# Barstar-like domain and a nanobody: which side chains does the site favor?

Target, a barstar (barnase inhibitor) domain-containing protein from Capnocytophaga: MSTYIRKNALEFHVDLRNVNNERAFLSKMKETFALPDYFGYTLDGLDDCMQSLDWIEHQHVLAKFYHLDDLREHNEALYGEIRKSLDLYRTYWAGNPDPDKNVQFEY

Starting nanobody, the first reference: EVQLVESGGGLVQAGGSLGLSCSASGLTVSENEMGWYRQAPGKQREFVARIGRYGHTKYADTVKGRFTISRDNAKNTVYLQMNSLKPEDTAVYYCSSLVGYTGWYWGQGTLVTVSS

Folding the sequences together gives this model.
């Protein structure tokens, strides 16, 4: 079972240990969240996908990211870009932009 | 302190055009996601348009082809050009920004009324 479903949340788990560049991050996100085929592997494209999640029907979603801090020591630029993206998504969904969907981010 | 100040709202006939502006201070529009939302009486606030941190634009299906979001980085200002206006576009229009971990920021809103 690659997907875990709790009573109140569908969980996505992103392990960043082997993510060493922007394309690797985008690919990991595509795989983990099953991003739509129109996803073009850009940060803006990722932003659009993560601020919609309309292919995910579950009402409650929890996205967990692991080992983000490990990047700070040896790839500070990538760490900064990933952190900016995750901050954006967490802030977007915290504003309750869709009454039928609650999305939380942990990182 | 972040401030977003909308201007340009007013009364316009159906089929007409109107341009909205959003002047920002306390943030840099080229570094943050900027957007427009609208709220009609008795309805929930809805997404209209967004320009991403890297310049990509996205539009609600109901306004695609009629509305254009843009920004002028030198003036730290975001624009919404609205063409082919319909009575259904009547709403208070809000400029917005998502700034990292600090939050959603909203302007005071500007009323657009489209008469038939």
């Amino acid at each position: 079972m690659s997907t875990y479903i709790r009573k109140n949340a569908l969980e996505f788990h992103v392990d960043l240990r082997n993510v060493n560049n922007e394309r690797a991050f985008l690919s990991k996100m595509k795989e983990t969240f099953a991003l739509p085929d129109y996803f073009g592997y850009t940060l803006d494209g990722l932003d659009d996908c993560m601020q919609s999640l309309d292919w995910i029907e579950h009402q409650h979603v929890l996205a967990k990211f692991y080992h983000l801090d490990d990047l700070r020591e040896h790839n500070e630029a990538l760490y900064g870009e990933i952190r900016k993206s995750l901050d954006l998504y967490r802030t977007y969904w915290a504003g309750n932009p869709d009454p039928d969907k609650n999305v939380q981010f942990e990182y | 302190e972040v401030q977003l100040v909308e201007s340009g709202g007013g009364l316009v006939q159906a089929g007409g055009s109107l341009g909205l502006s959003c002047s920002a201070s306390g943030l840099t529009v080229s570094e943050n996601e900027m957007g427009w939302y609208r709220q009609a009486p008795g309805k929930q606030r809805e997404f209209v348009a967004r320009i991403g941190r890297y310049g990509h634009t996205k539009y609600a299906d109901t306004v695609k082809g009629r509305f254009t979001i843009s920004r002028d980085n030198a003036k730290n200002t975001v624009y919404l050009q609205m063409n082919s206006l319909k009575p259904e576009d009547t709403a208070v229009y809000y400029c917005s920004s998502l700034v990292g971990y600090t939050g959603w920021y909203w302007g005071q809103g500007t009323l657009v009324t489209v008469s038939s």

Barstar itself is known as the bacterial inhibitor of the ribonuclease barnase. Every statement here about stronger or weaker binding comes from computation, not from the bench, and so do the structures. Residues are numbered sequentially along each chain.

What does the target offer? Its site is mostly helical and strongly acidic: D44, D47, D48, E81 and D87 carry negative charge. Beside them lies a greasier patch of L88, T91 and Y92, with L43 at another edge and K84 as a basic exception.

How does the starting nanobody meet it? In CDR2, R50 and R53 form salt bridges with the target's D48 and D47, while Y54 packs against L43 and D44. In CDR3, L98 and W104 cover the greasy patch. In CDR1, E33 hydrogen-bonds to the target's Q51 but sits near D47, a like charge. Each mutant below is compared with the current reference, which changes only when a mutant replaces it.

## Y54V and Y101E

What happens when two tyrosines go at once? The binder's Y54 packs on the target's L43 and D44 and makes a backbone hydrogen bond to D44. Y101 only grazes D87 and T91. The substitutions are Y54V and Y101E.

Result: predicted affinity decreases sharply, and the reference stays. The model finds no reliable placement, so new contacts cannot be read. Valine offers less surface than tyrosine, and glutamate brings negative charge near D87; either may contribute, but the pair does not separate them.

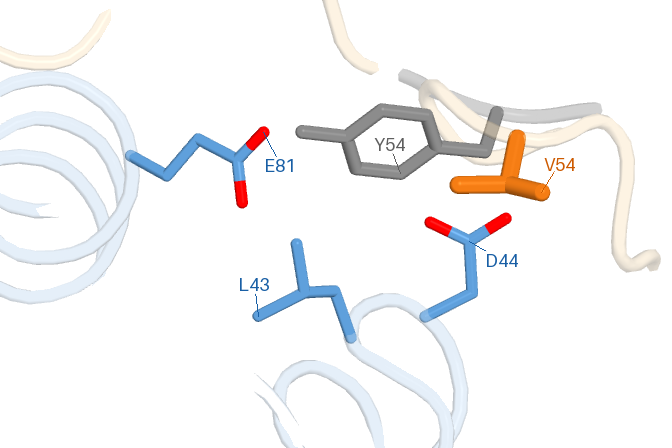
Y54V close-up, with the old side chain in gray, the new one in orange and the target's L43, D44 and E81 in blue. Each close-up shows one of several predicted models, with close polar atoms joined by dashes; some don't hold up in repeat predictions, and the text doesn't count them.

## E33N and W104V

What do E33 and W104 contribute? The binder's E33 hydrogen-bonds to the target's Q51 and packs on L88, close to D47. W104 packs on T91, Y92 and G95 and hydrogen-bonds to the backbone of T91 and Y92. The substitutions are E33N and W104V.

Result: a large decrease in predicted affinity leaves the reference unchanged. Again the model gives no dependable pose. Valine has neither the aromatic surface nor the hydrogen-bonding group of tryptophan, a plausible cause, though E33N changes too.

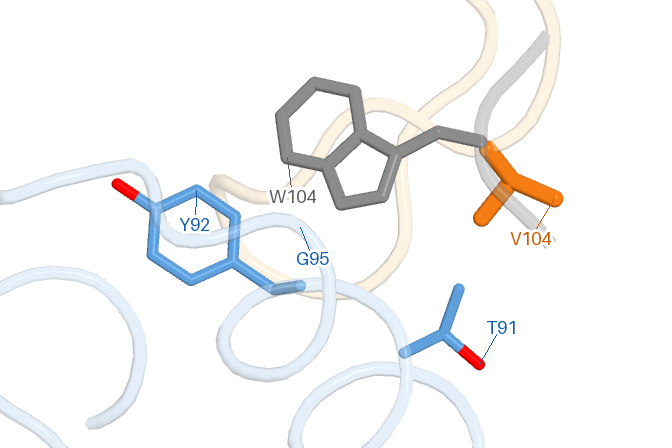
W104V laid onto the earlier design's pose, near the target's T91, Y92 and G95.

## Y54Q

Can a polar chain stand in for Y54 by itself? In the reference, this binder tyrosine packs on the target's L43 and D44, with a backbone hydrogen bond to D44. The only substitution is Y54Q.

Result: predicted affinity decreases by a wide margin, and the reference holds. The binding pose is not resolved. With nothing else altered, the drop belongs to this position, probably because glutamine lacks the aromatic ring that covers L43.

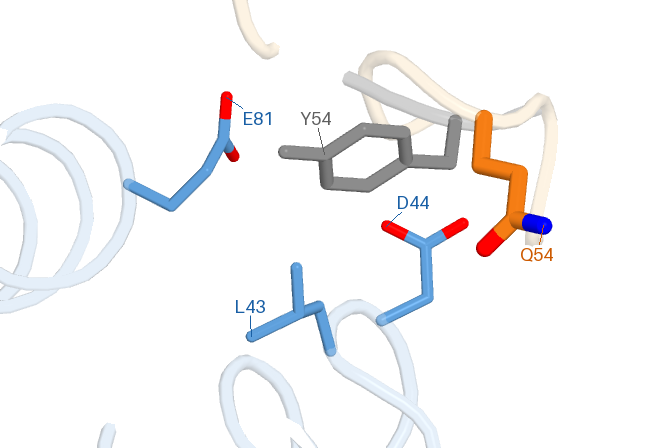
Y54Q laid onto the earlier design's pose, with the target's L43, D44 and E81.

## G52L

What if the bare glycine at position 52 gains a greasy side chain? The binder's G52 makes only slight contact with the target's D44. The substitution is G52L.

Result: predicted affinity decreases, though less drastically than for Y54Q, and the reference remains. No trustworthy contacts emerge. Leucine is likely a poor match for the acidic surroundings of D44, D47 and D48.

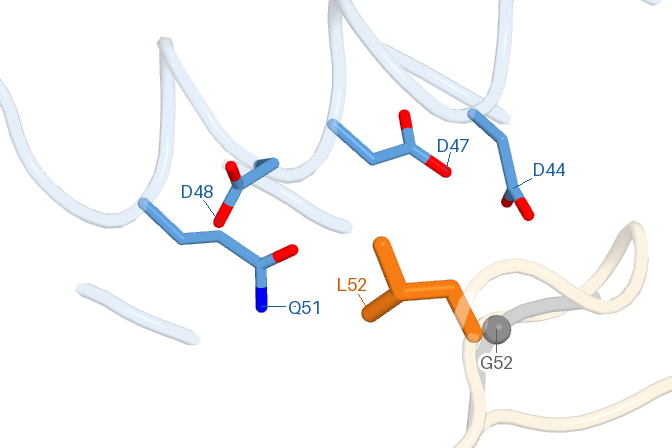
G52L close-up, with the target's D44, D47, D48 and Q51.

## E33L and L98W

How does the site respond to more hydrophobic bulk? The binder's E33 hydrogen-bonds to the target's Q51 and packs on L88; L98 packs on L88, T91 and Y92. The substitutions are E33L and L98W.

Result: the mutant shows a large decrease in predicted affinity, so the reference is kept. Its pose is too uncertain to interpret. Leucine cannot hydrogen-bond to Q51 through its side chain, and tryptophan may be too large for the space L98 fills, but the two effects are not isolated.

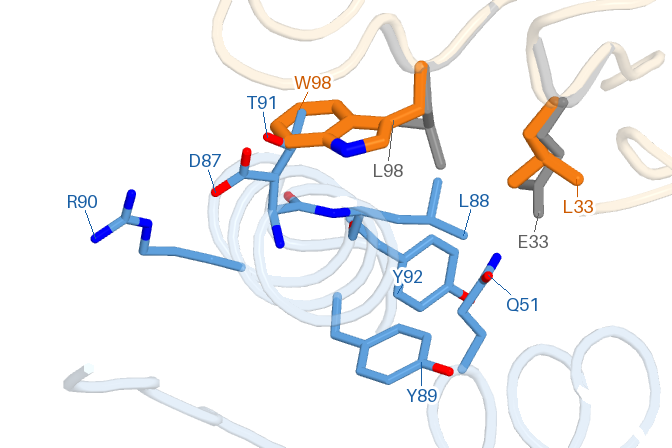
L98W and E33L laid onto the earlier design's pose, with target residues including Q51, L88, T91 and Y92.

## E31S and G52H

What does histidine do at position 52? The binder's G52 hardly reaches the target's D44, and E31 has no steady contact. The substitutions are E31S and G52H.

Result: predicted affinity increases, and this mutant becomes the reference. H52 packs on D44, D47 and D48, while K58 gains a salt bridge with D48. S31 still has no steady contact. A polar ring that can carry positive charge suits this acidic patch, although losing the negative charge of E31 may also help.

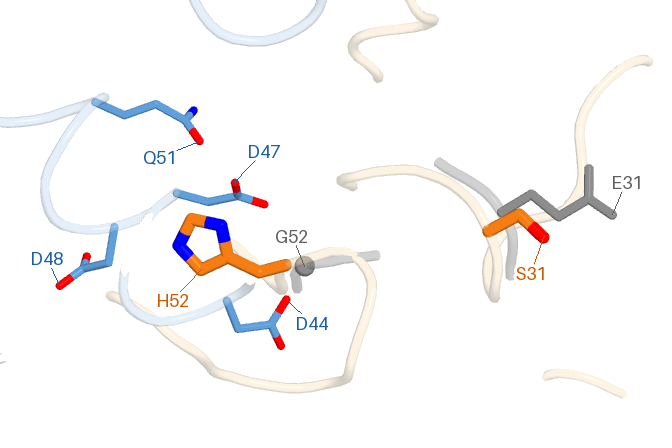
G52H and E31S close-up, with the target's D44, D47, D48 and Q51.

## T28S and E33Q

Does E33 need its charge? The binder's E33 hydrogen-bonds to the target's Q51, while T28 has no steady contact. The substitutions are T28S and E33Q.

Result: predicted affinity decreases heavily, and the reference stands. The model does not settle on a pose. Both changes are chemically mild, and the contacts do not explain so large a loss.

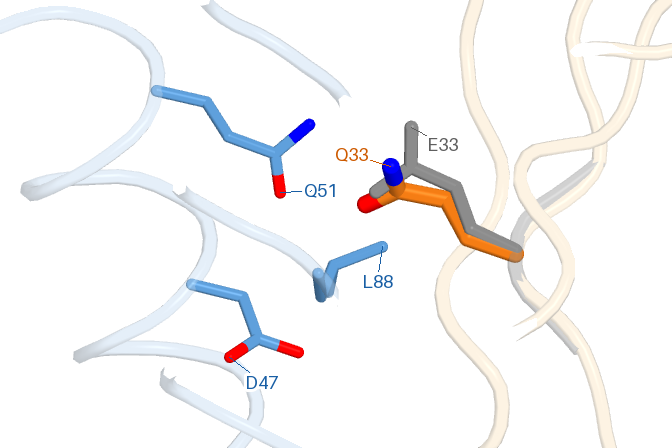
E33Q laid onto the earlier design's pose, with the target's D47, Q51 and L88.

## L98I

Does the shape of a greasy side chain matter? The binder's L98 packs on the target's L88, T91 and Y92. The substitution is L98I, with nothing else changed.

Result: predicted affinity increases, and the I98 mutant becomes the reference. I98 touches the same three residues. Elsewhere, E33 packs on L88 and R53 gains a salt bridge with E81, while W104 loses its hydrogen bond to the backbone of T91. The two side chains are equal in size and greasiness, so a subtle difference in fit is the likeliest reason.

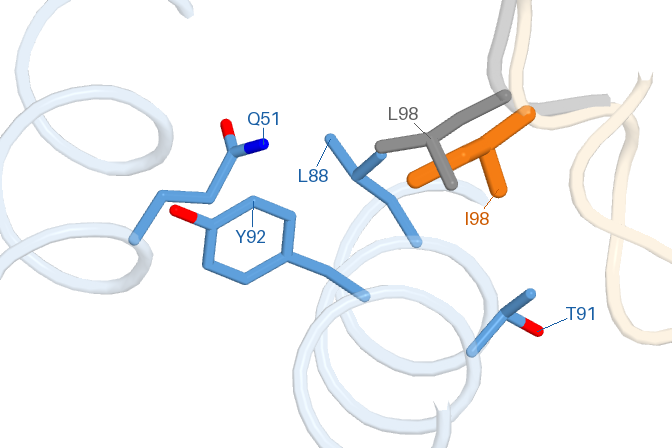
L98I close-up, with the target's Q51, L88, T91 and Y92.

## E33L and R53S

What does R53 supply? This binder arginine forms salt bridges with the target's D47 and E81, packs on K84 and hydrogen-bonds to S85. E33 hydrogen-bonds to Q51 and packs on L88. The substitutions are E33L and R53S.

Result: a steep decrease in predicted affinity means the reference does not change. No clear pose remains. Serine has no positive charge to pair with D47 and E81, a likely part of the loss; E33L may add to it.

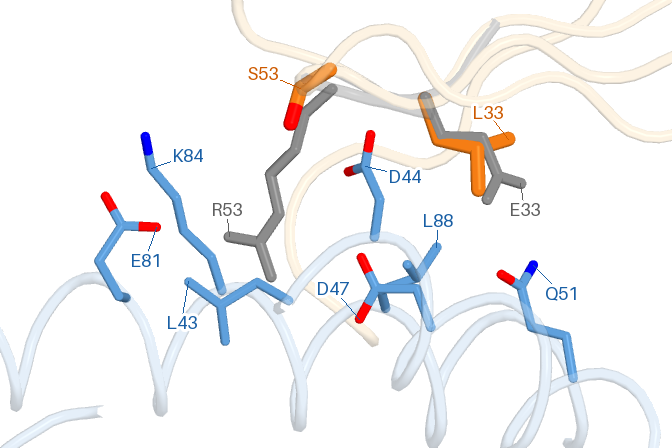
R53S and E33L laid onto the earlier design's pose, with target residues including D47, Q51, E81 and L88.

## H56R and Y101S

Is there room for another arginine? The binder's H56 packs on the target's D44 and makes a backbone hydrogen bond to it. Y101 lightly touches R83, D87, R90 and T91. The substitutions are H56R and Y101S.

Result: predicted affinity increases, and this mutant is the new reference. R56 keeps the D44 contacts, adds packing on G45 and forms a salt bridge with D48. S101 still makes only light contact, and R50 no longer packs on Q51. The added charge pairing plausibly helps, though Y101S shares the credit.

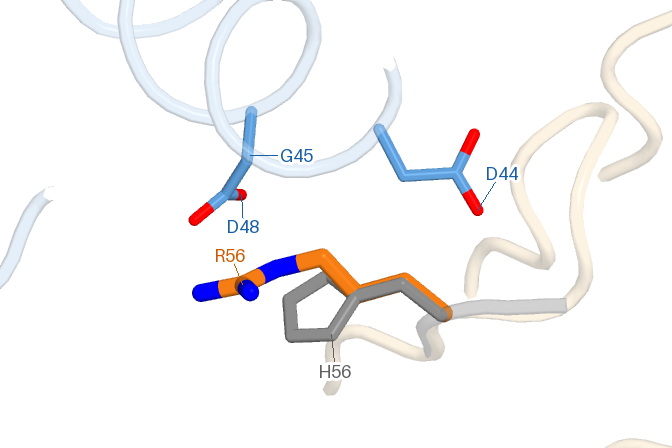
H56R close-up, with the target's D44, G45 and D48.

## E33Q and S101P

How does glutamine at 33 fare beside a proline at 101? The binder's E33 hydrogen-bonds to the target's Q51 and packs on L88; S101 grazes D87, R90 and T91. The substitutions are E33Q and S101P.

Result: predicted affinity increases, and the mutant takes over as the reference. Q33 keeps both contacts and P101 packs on D87. S31 gains a backbone hydrogen bond to K84, and R50 regains its D48 salt bridge and Q51 packing. Neutral glutamine removes a like charge near D47, which may help, but the share of each substitution is unknown.

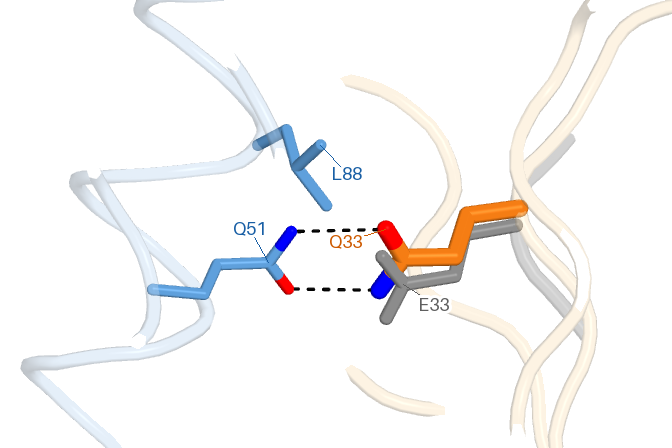
E33Q close-up, with the target's Q51 and L88.

## H52G and I98F

What if position 52 returns to glycine while 98 becomes aromatic? The binder's H52 packs on the target's D44, D47 and D48, and I98 on L88, T91 and Y92. The substitutions are H52G and I98F.

Result: predicted affinity decreases greatly, so the reference is retained. The pose is not reliable enough to read. Glycine gives up the histidine contacts, and phenylalanine may be too bulky; the pair cannot say which matters more.

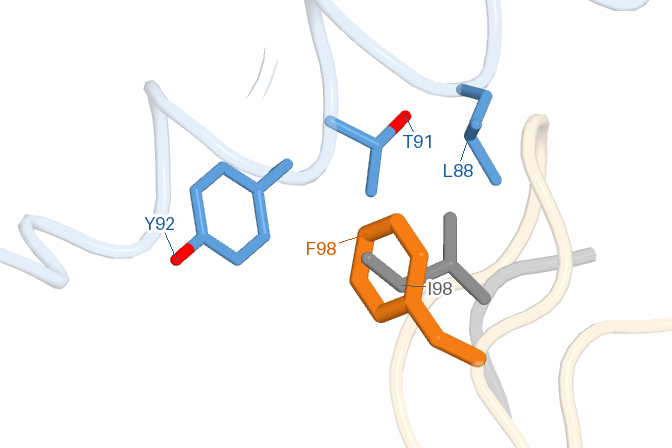
I98F close-up, with the target's L88, T91 and Y92.

## N32H

Can a residue without steady contacts still matter? The binder's N32 has none with the target. The substitution is N32H, alone.

Result: predicted affinity decreases strongly, and the reference persists. H32 makes no steady contact either. Nearby, S31 loses its backbone hydrogen bond to K84, and R53 loses its packing on K84 and its bond to the backbone of E81. W104 gains hydrogen bonds to the backbone of T91 and Y92. The bulkier ring may disturb its neighbors, but the contacts do not establish this.

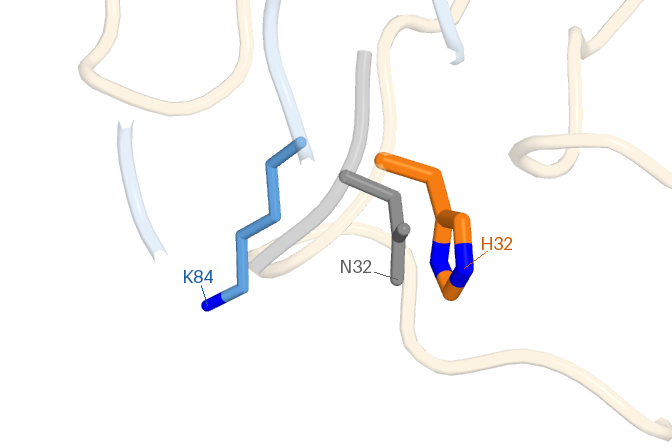
N32H close-up, with the target's K84.

## S31A and G100E

What does an acid do in CDR3? The binder's G100 makes a backbone hydrogen bond to the target's T91, and S31 makes one to K84. The substitutions are S31A and G100E.

Result: predicted affinity decreases, not as severely as for N32H, and the reference stays in place. E100 packs on D87 and L88 but loses the T91 bond; A31 only brushes K84. Negative charge against D87 is a likely penalty, though S31A is not ruled out.

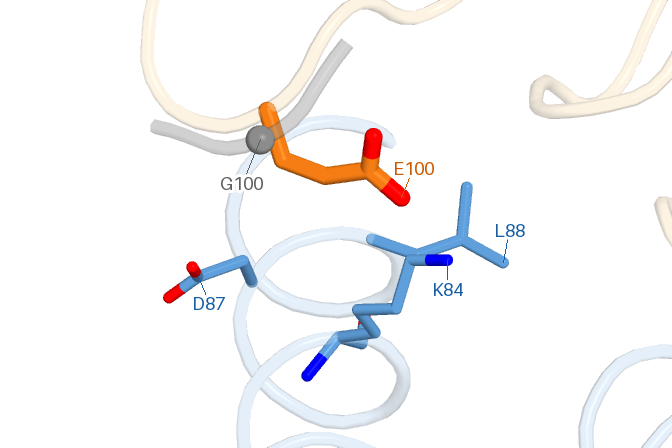
G100E close-up, with the target's K84, D87 and L88.

## R53V and Y54V

What if two neighboring CDR2 anchors become valine? The binder's R53 forms salt bridges with the target's D47 and E81, and Y54 packs on L43 and D44 and hydrogen-bonds to E81. The substitutions are R53V and Y54V.

Result: predicted affinity decreases markedly, and the reference is unchanged. The model cannot place the mutant with confidence. Valine offers neither arginine's charge nor tyrosine's ring, so both losses probably count.

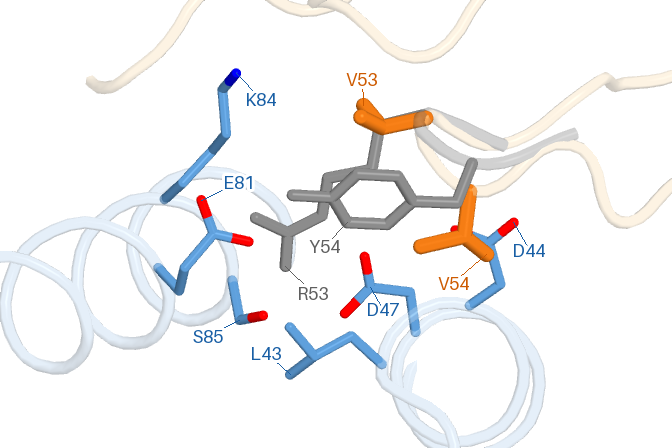
R53V and Y54V laid onto the earlier design's pose, with target residues including L43, D44, D47 and E81.

## S31Y and R53H

Can histidine replace R53? That binder arginine pairs with the target's D47 and E81, packs on K84 and hydrogen-bonds to S85; S31 makes a backbone hydrogen bond to K84. The substitutions are S31Y and R53H.

Result: predicted affinity decreases substantially, and the reference survives. Y31 keeps its K84 bond, but H53 merely skims K84. Y54, G55 and R56 lose their backbone hydrogen bonds to D44, while W104 gains contacts with T91 and Y92. Histidine is shorter and less reliably charged than arginine, which fits the lost salt bridges.

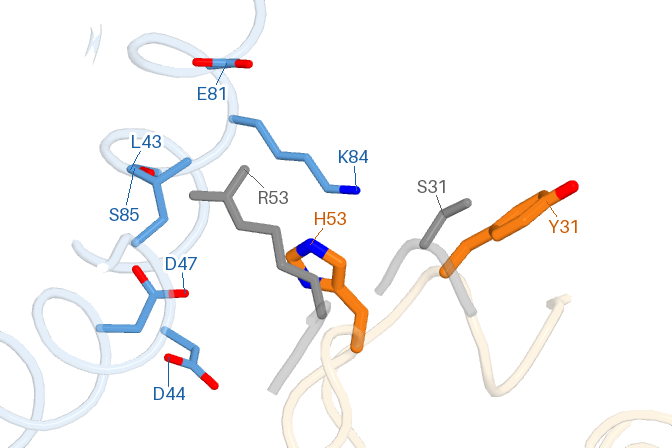
R53H and S31Y close-up, with target residues including D44, D47, E81 and K84.

## The final design

The last reference, the mutant that gained E33Q and S101P, is the best design overall. It also carries E31S, G52H, L98I and H56R, and its predicted affinity is far higher than the starting nanobody's.

Final nanobody: EVQLVESGGGLVQAGGSLGLSCSASGLTVSSNQMGWYRQAPGKQREFVARIHRYGRTKYADTVKGRFTISRDNAKNTVYLQMNSLKPEDTAVYYCSSIVGPTGWYWGQGTLVTVSS

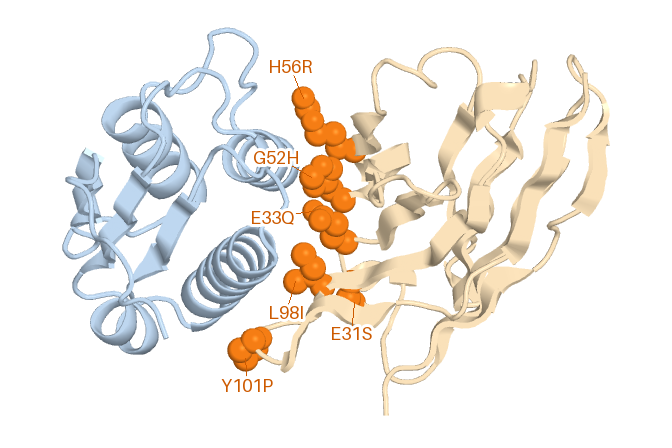
The whole final complex, with the target in pale blue, the binder in pale orange and side chains that differ from the start as orange spheres.

## What this target wants from a binder

The predictions favor a basic, polar CDR2 against the acidic helices. Position 53 favors arginine: serine, valine and histidine all accompany large losses, though always in pairs. Position 56 also favors arginine, which reaches D48, and position 52 favors histidine over leucine or glycine, with some doubt because both gains came in pairs. R50 and K58 add salt bridges to D48 but are never varied.

Position 54 calls for tyrosine; glutamine fails there alone. At 98, isoleucine is preferred to leucine in a direct comparison, while tryptophan and phenylalanine appear only in losing pairs. W104 is best kept, on the evidence of one pair.

Position 33 favors a side chain that can hydrogen-bond to Q51. Glutamine appears in both a losing and a winning pair, so its benefit depends on context or partner. N32 is best left alone, and G100 probably so. At 101, serine and proline each arrive with a gain.

What should be avoided? Chiefly, new negative charge near D87, loss of positive charge near D47 and E81, and greasy side chains facing the acidic patch.